The binder covered a largely helical surface of a bacterial PIN domain-containing protein, where nonpolar patches lay among charged side chains.

Target sequence: MVTAPFRVVLDANVLFPFSIRDTLLRAAAIGMYQVHWSDEILDEATRNLIASGRMNDDQAAHLMAAMRNAFPEALVRGHETLISSMPNDDKDRHVAAAAVKVGAQIIVTSNLKDFSPMPEGIEAQSPDDFLVDLFDLAPENIVTLLERQAAALKRPPITLDALLAGLGKTVPQFENDVRCFVRSRDT

The starting design was a 67-residue minibinder: MSKKKKTIKEQLKDYIDENVQPVLAWLQGDPDVDPDIPSVKEAKRRLEILDDYVNGNDDGDYYDDDQ

Predicted starting complex, target first:
């Protein structure tokens, strides 16, 4: 098993939208960071996907199985005793506790307000900020990843432009930075 | 003088430069990439699972983004 030295917990709300979930997971798949979650995070994502009508029970179970099979090392356990010691909002303390337990440096979440204050050494970031940071460090890796992500879809295949348009709904700065880079490469 | 540890960003940059580059070459179709490099094998395994998921082998109801 190959692991990255940079550990990141993904909050349930970044696992909900397909486009950013798929991009975040593919960046982890190629080793750009080590992804982590707990059973509580995956259960929350499952409940949200079902309640929104995006998935039925079998579809959500299929997604969770794919994630667990791709990243068996991602599962955090034993953090429950830390939850009451976390300094942030009650309902998200389990996410902060998971990050402390696994030694994560970053929690990626769309709800930054619920992750203040944070334990020392752990930072909450929006998915947009996180993806921009990855892009700034390795722009060719991210562009190649996105091209492969778009090409992987079969029903129907989509263009990089269409993928980026979808991503821009939730990660607009990331979308813009990638488009600017690709345009400069074409000149 | 005290020893200072690299920042998290510096550590990630060093890791990517040393360990992710074979995966990038493999993704770009470089025929010289050794397929037995652990990072390449693991990336291939993970991406195959994610590809199979997004294409839905169990009735195709998982393509529910941007609705």
């Amino acid at each position: 098993m190959v692991t990255a030295p940079f550990r990141v917990v993904l909050d349930a709300n970044v696992l909900f939208p397909f486009s950013i979930r798929d991009t975040l997971l593919r960046a982890a798949a190629i080793g750009m960071y080590q992804v982590h979650w707990s059973d509580e995070i995956l259960d929350e994502a499952t409940r949200n996907l079902i309640a929104s009508g995006r998935m039925n029970d079998d579809q959500a179970a299929h997604l969770m199985a794919a994630m667990r099979n791709a990243f068996p090392e991602a599962l955090v356990r034993g953090h429950e005793t830390l939850i009451s010691s976390m300094p942030n909002d009650d309902k998200d303390r389990h996410v902060a506790a998971a990050a402390v337990k696994v030694g994560a440096q970053i929690i990626v979440t769309s709800n930054l307000k619920d992750f203040s204050p944070m334990p020392e050494g752990i930072e909450a970031q929006s998915p947009d900020d996180f993806l921009v940071d990855l892009f700034d460090l390795a722009p060719e890796n991210i562009v190649t990843l996105l091209e492969r992500q778009a090409a992987a879809l079969k029903r129907p295949p989509i263009t990089l432009d269409a993928l980026l348009a979808g991503l821009g709904k939730t990660v607009p700065q990331f979308e813009n930075d990638v488009r600017c880079f690709v345009r400069s490469r074409d000149t | 003088m005290s020893k200072k540890k690299k920042t998290i960003k510096e550590q990630l940059k060093d890791y990517i430069d040393e360990n992710v580059q074979p995966v990038l070459a493999w993704l770009q179709g470089d025929p010289d990439v050794d397929p037995d490099i652990p990072s390449v094998k693991e990336a291939k395994r993970r991406l195959e699972i994610l590809d199979d998921y997004v294409n839905g082998n169990d009735d195709g109801d998982y393509y529910d983004d941007d609705q």

Its first helix lay across target F6, I30 and L137, while its second ran past target R26, A29 and A70 and led into an acidic tail. All structures and effects on binding were computed, not measured. Each round added substitutions to the working design, the best one so far.

## Round 1

L12Q+E42S+A43D underperformed the starting design in silico. Binder Q12 still lay against target F6 and L137, and D43 sat against target A29 and I30, while S42 gave up an approach to the like-charged target E73. Placing polar groups on nonpolar patches may have outweighed any relief from repulsion.

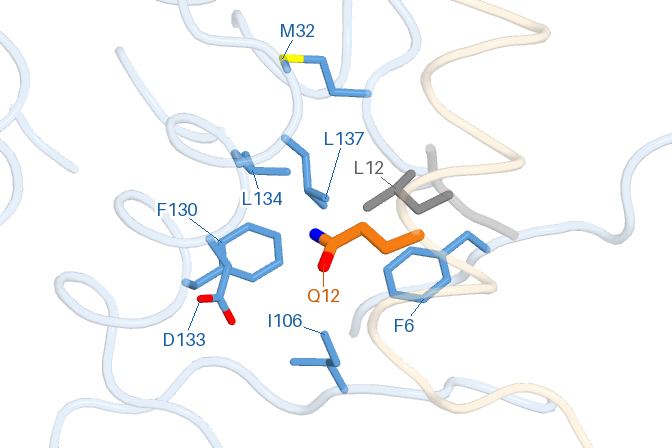
L12Q near target F6, L134 and L137, with the old side chain gray, the new one orange and target residues blue. Each close-up shows one of several predicted models, with close polar atoms joined by dashes; the text goes by what most predictions agree on, which may be fewer bonds.

## Round 2

With L27E+R46Y+L50M, the design underperformed in silico. Binder R46 had formed a salt bridge with target E73 and hydrogen-bonded to the backbone of target A28 and A29; tyrosine offered only packing. Binder M50 lost leucine's hold on target L25 and R26, and E27 no longer packed against target R148. Any of these losses could have contributed.

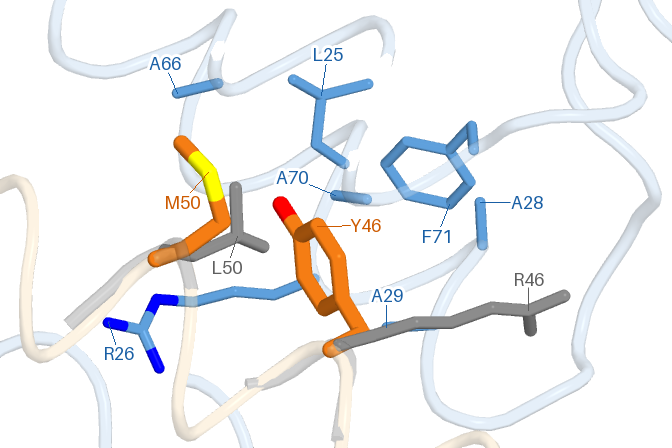
R46Y+L50M among target L25, R26, A29, A70 and F71.

## Round 3

A43L+R46M underperformed by a wide margin in silico, and the binder shifted on the target. Binder L43 still met target I30, and M46 still met target A29 and F71, but arginine's salt bridge and backbone hydrogen bonds were gone. Their loss, or crowding by the larger leucine, plausibly moved the second helix.

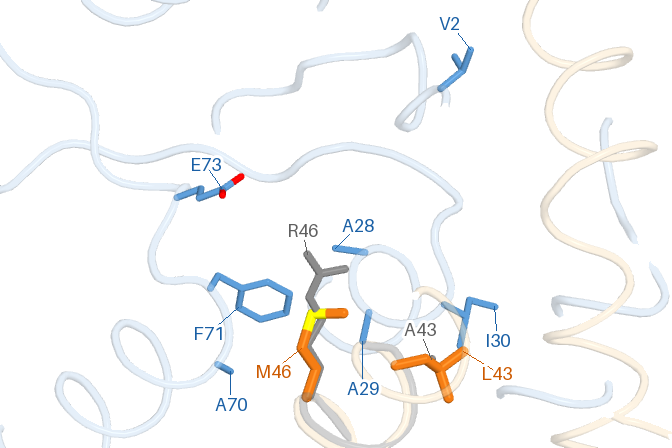
A43L+R46M beside target A29, I30, F71 and E73.

## Round 4

K13W+Q28Y+Y53W heavily underperformed the working design in silico. Previously, binder K13 and Q28 had hydrogen-bonded to the target's L137 backbone and T144, respectively, and Y53 had rested on target H62, L63 and A66. The variant could not be placed reliably, so its contacts were unknown and a poor fit of the bulky rings was only a guess.

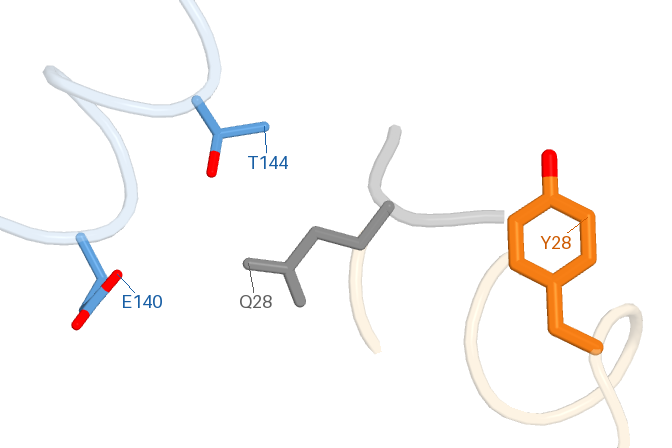
Q28Y near target E140 and T144, with the variant overlaid on the earlier pose.

## Round 5

K9L+R45W+L47M matched the working design in silico. Binder L9 traded a salt bridge with target D133 for packing on target L137. Likewise, W45 exchanged hydrogen bonds to the target's N69 and A70 backbone for contact with its P72, while M47 kept leucine's partners. The new packing may have offset the polar losses.

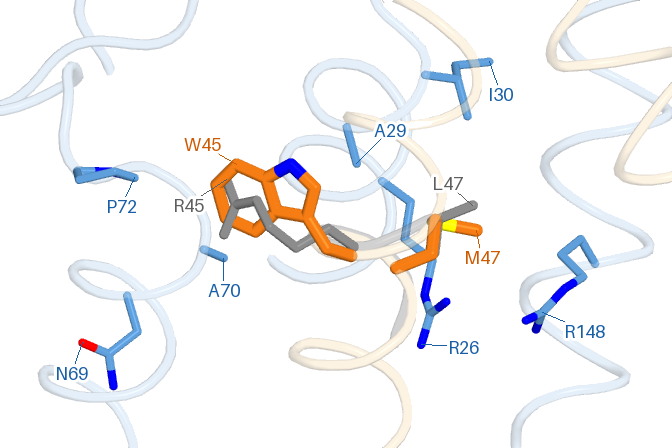
R45W+L47M with target R26, A29, N69, A70, P72 and R148.

## Round 6

V20I+Y62D made no appreciable difference in silico. Binder I20 sat on target G31 as valine had, suggesting room for another methyl group. In the tail, Y62 had lacked a steady partner and D62 only grazed target F18. Binder D65 and D66 gained target contacts without evident benefit.

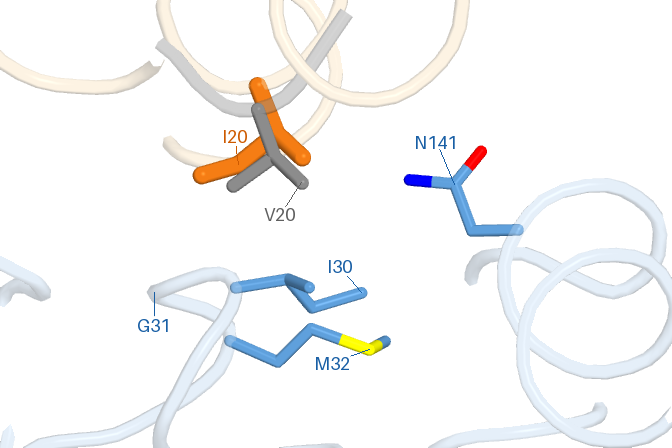
V20I next to target I30, G31 and M32.

## Round 7

Y63S+D66L also came out level in silico. Binder position 63 had no lasting target contact with either side chain. Where D66 had only skimmed the surface, L66 settled on target F18 and L163. Leucine suited that nonpolar patch chemically, but the added contact brought no net predicted gain.

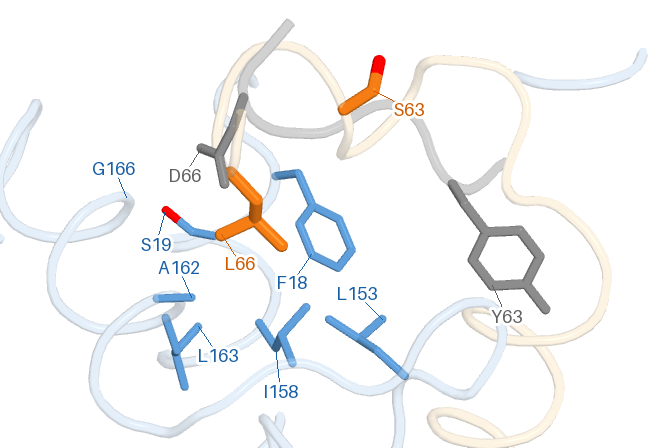
Y63S+D66L near target F18, S19 and L163, with the old binder overlaid on the new pose.

## Round 8

I49M+G56Y performed on a par with the working design in silico. Binder M49 kept target N69 and A70 but lost A66. At the end of the second helix, Y56 reached target D58, Q59 and H62, which glycine had not. Binder Y53 meanwhile left target H62 and A66, so gains and losses may have cancelled.

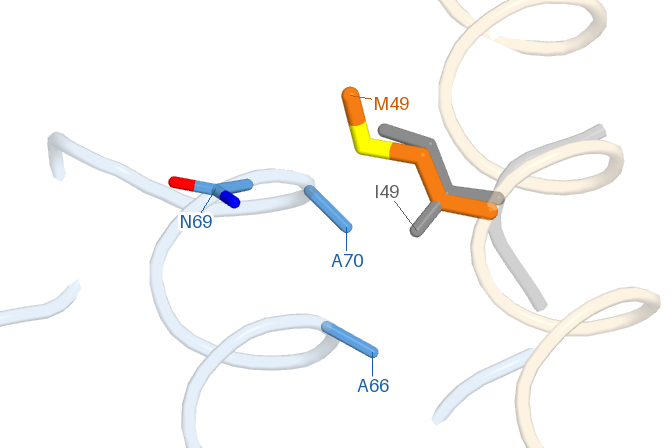
I49M beside target A66, N69 and A70.

## Round 9

L12A+L47I+Y53F neither outperformed nor underperformed in silico. The smaller binder A12 still touched target F6 and L137. Binder I47 kept target R26 and A29 but lost R148, and F53 kept target H62 and L63 but lost A66. These sites appeared to tolerate modest nonpolar replacements.

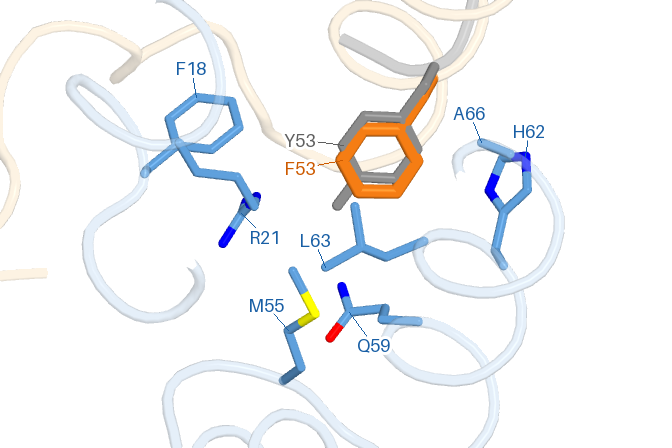
Y53F near target H62, L63 and A66.

## Round 10

After Q21A+N55S+D58N, performance in silico was essentially unchanged. Binder Q21 had only brushed target N141, so alanine gave up little, and N58 made only glancing contact with target R155. Binder S55 stayed against target K154 without asparagine's hydrogen bonds to the target backbone, suggesting that those bonds were dispensable.

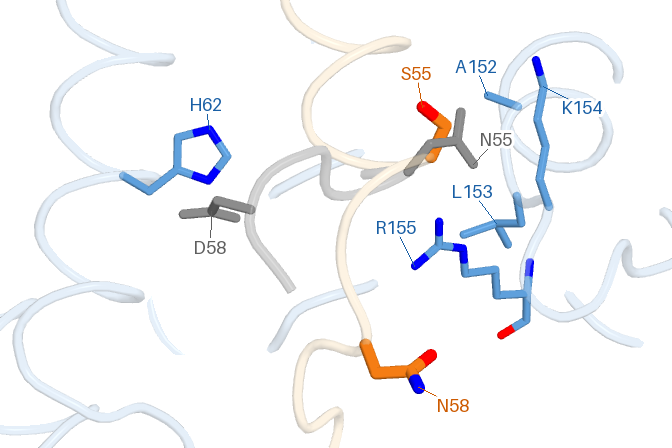
N55S+D58N near target A152, K154 and R155.

## Round 11

K9H+K13Q held even in silico. Neither new residue kept a steady target contact, so the salt bridge to target D133 and the hydrogen bond to the target's L137 backbone both disappeared. The lysines seemed inessential, although new contacts from binder D65 to target P17, F18 and S19 may have compensated.

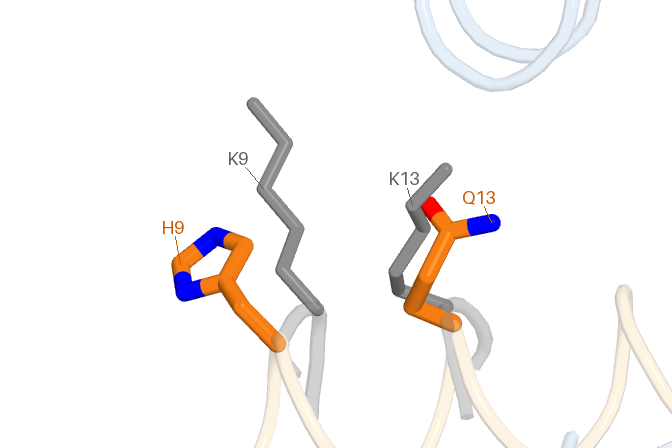
K9H+K13Q, with the old binder overlaid on the new pose and no target residue close enough to draw.

## Round 12

The I16Y+A43V+D66L variant underperformed in silico. Binder Y16 added target M32 to its partners, V43 added target A29, and L66 again found target F18 and L163. Elsewhere, binder L24 and L47 lost their packing on target T144 and R148, respectively. Since D66L had appeared in a neutral round, the added bulk at 16 or 43 was the likelier cause.

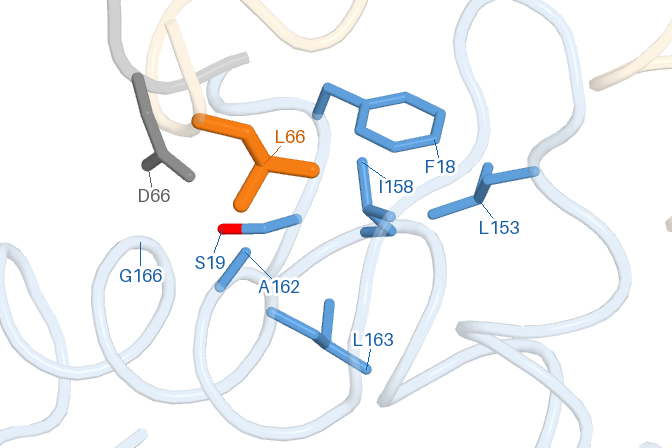
D66L by target F18, S19 and L163, with the old binder overlaid on the new pose.

## Round 13

D58Y+D65H outperformed the starting design in silico and became the working design. Binder D58 had lacked a steady partner, whereas Y58 packed against target F18 and hydrogen-bonded to target R21, a site suited to a ring with a polar tip. Binder H65 lost aspartate's faint contacts, and binder K9 gained a salt bridge with target D136. Tyrosine offered the more direct explanation, but neither substitution was tested alone.

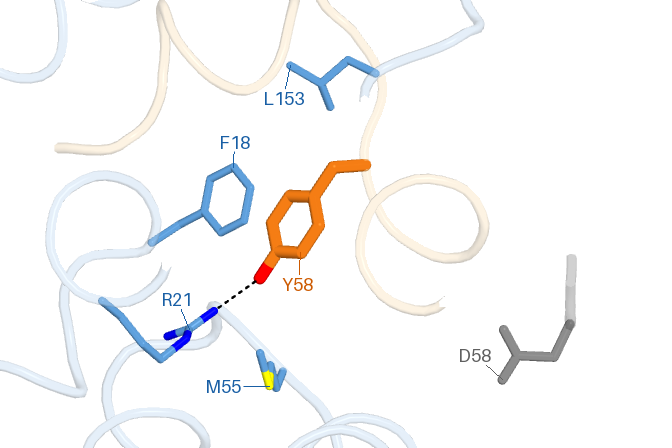
D58Y with target F18 and R21, the old binder overlaid on the new pose.

## Round 14

Added to this new working design, Q11T+Q28I underperformed in silico. Binder Q11 had lain against target F6, a contact the shorter threonine lost, while position 28 only skirted target T144 before and after. Binder I8, K9 and L12 also lost contacts, suggesting a looser fit at the start of the first helix.

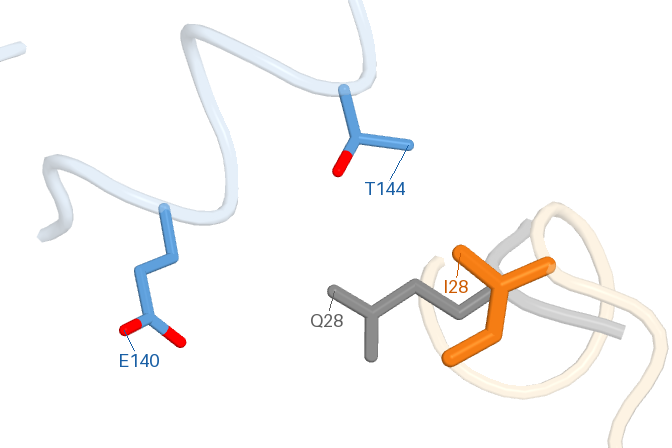
Q28I near target E140 and T144.

## Round 15

I8P+D32S+Y53F outperformed the working design in silico and was carried forward. Binder P8 kept target I106 but lost F6 and E123, S32 stayed clear of the target, and F53 retained tyrosine's partners. Binder L24 and L27 gained contacts with target N141. The local contacts did not explain the improvement, though proline can favor the start of a helix.

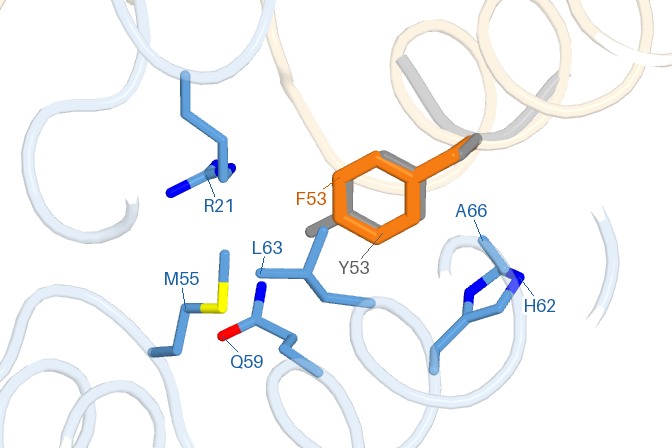
Y53F against target H62, L63 and A66.

## Round 16

G60F+H65E underperformed in silico and was not kept. Binder G60 had made a backbone-to-backbone hydrogen bond with target R155, whereas F60 had no steady contact. Binder E65 added a salt bridge with target R54, but L24, L27 and Q28 lost their links to target N141. The tail may have needed glycine's flexibility to lie against the target.

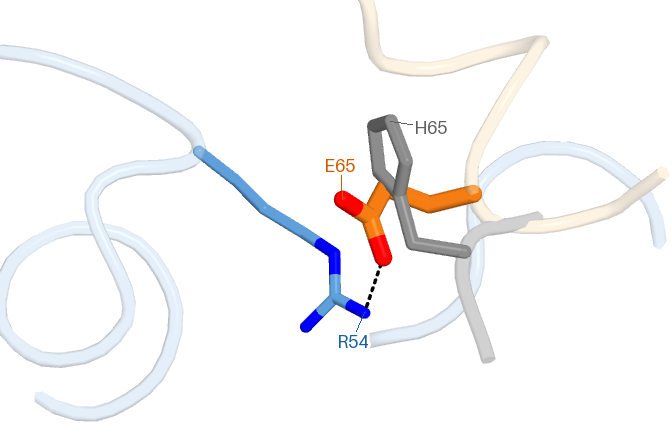
H65E beside target R54.

## The final design

The best design overall came from round 15 and carried I8P+D32S+Y53F+D58Y+D65H. It outperformed the start in silico, with a confidently predicted interface.

Final sequence: MSKKKKTPKEQLKDYIDENVQPVLAWLQGDPSVDPDIPSVKEAKRRLEILDDFVNGNYDGDYYDHDQ

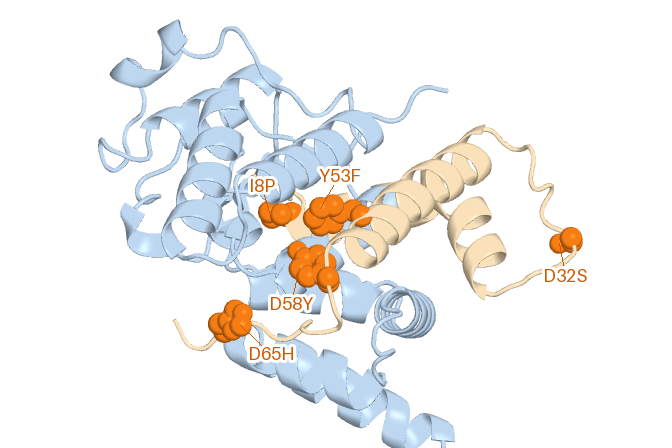
The final complex, with the target pale blue, the binder pale orange and side chains that differ from the start as orange spheres.

## What the predictions favored

On the first helix, the predictions favored nonpolar side chains at binder 12 and 16 against target F6, M32 and L137, with Q11 alongside. Binder V20 and V23 covered target G31 and I30, and L24, L27 and Q28 met the target helix around N141 and T144.

On the second helix, they favored a small A43 against target I30, and R46 to reach target E73 and nearby backbone. Every variant altering either position underperformed, though always with other substitutions present. Binder 47, 49 and 50 supplied aliphatic packing, phenylalanine or tyrosine suited 53, and D51, never varied, paired with target R26 and R148. In the tail, the preferred design had Y58 against target F18 and R21, and G60 beside target R155.

The features to avoid, as inferred from combined substitutions, were polar groups on nonpolar patches, charge or bulk at 43, loss of arginine at 46, replacement of G60, and several large aromatics introduced at once. Extra contacts alone did not reliably improve predicted binding.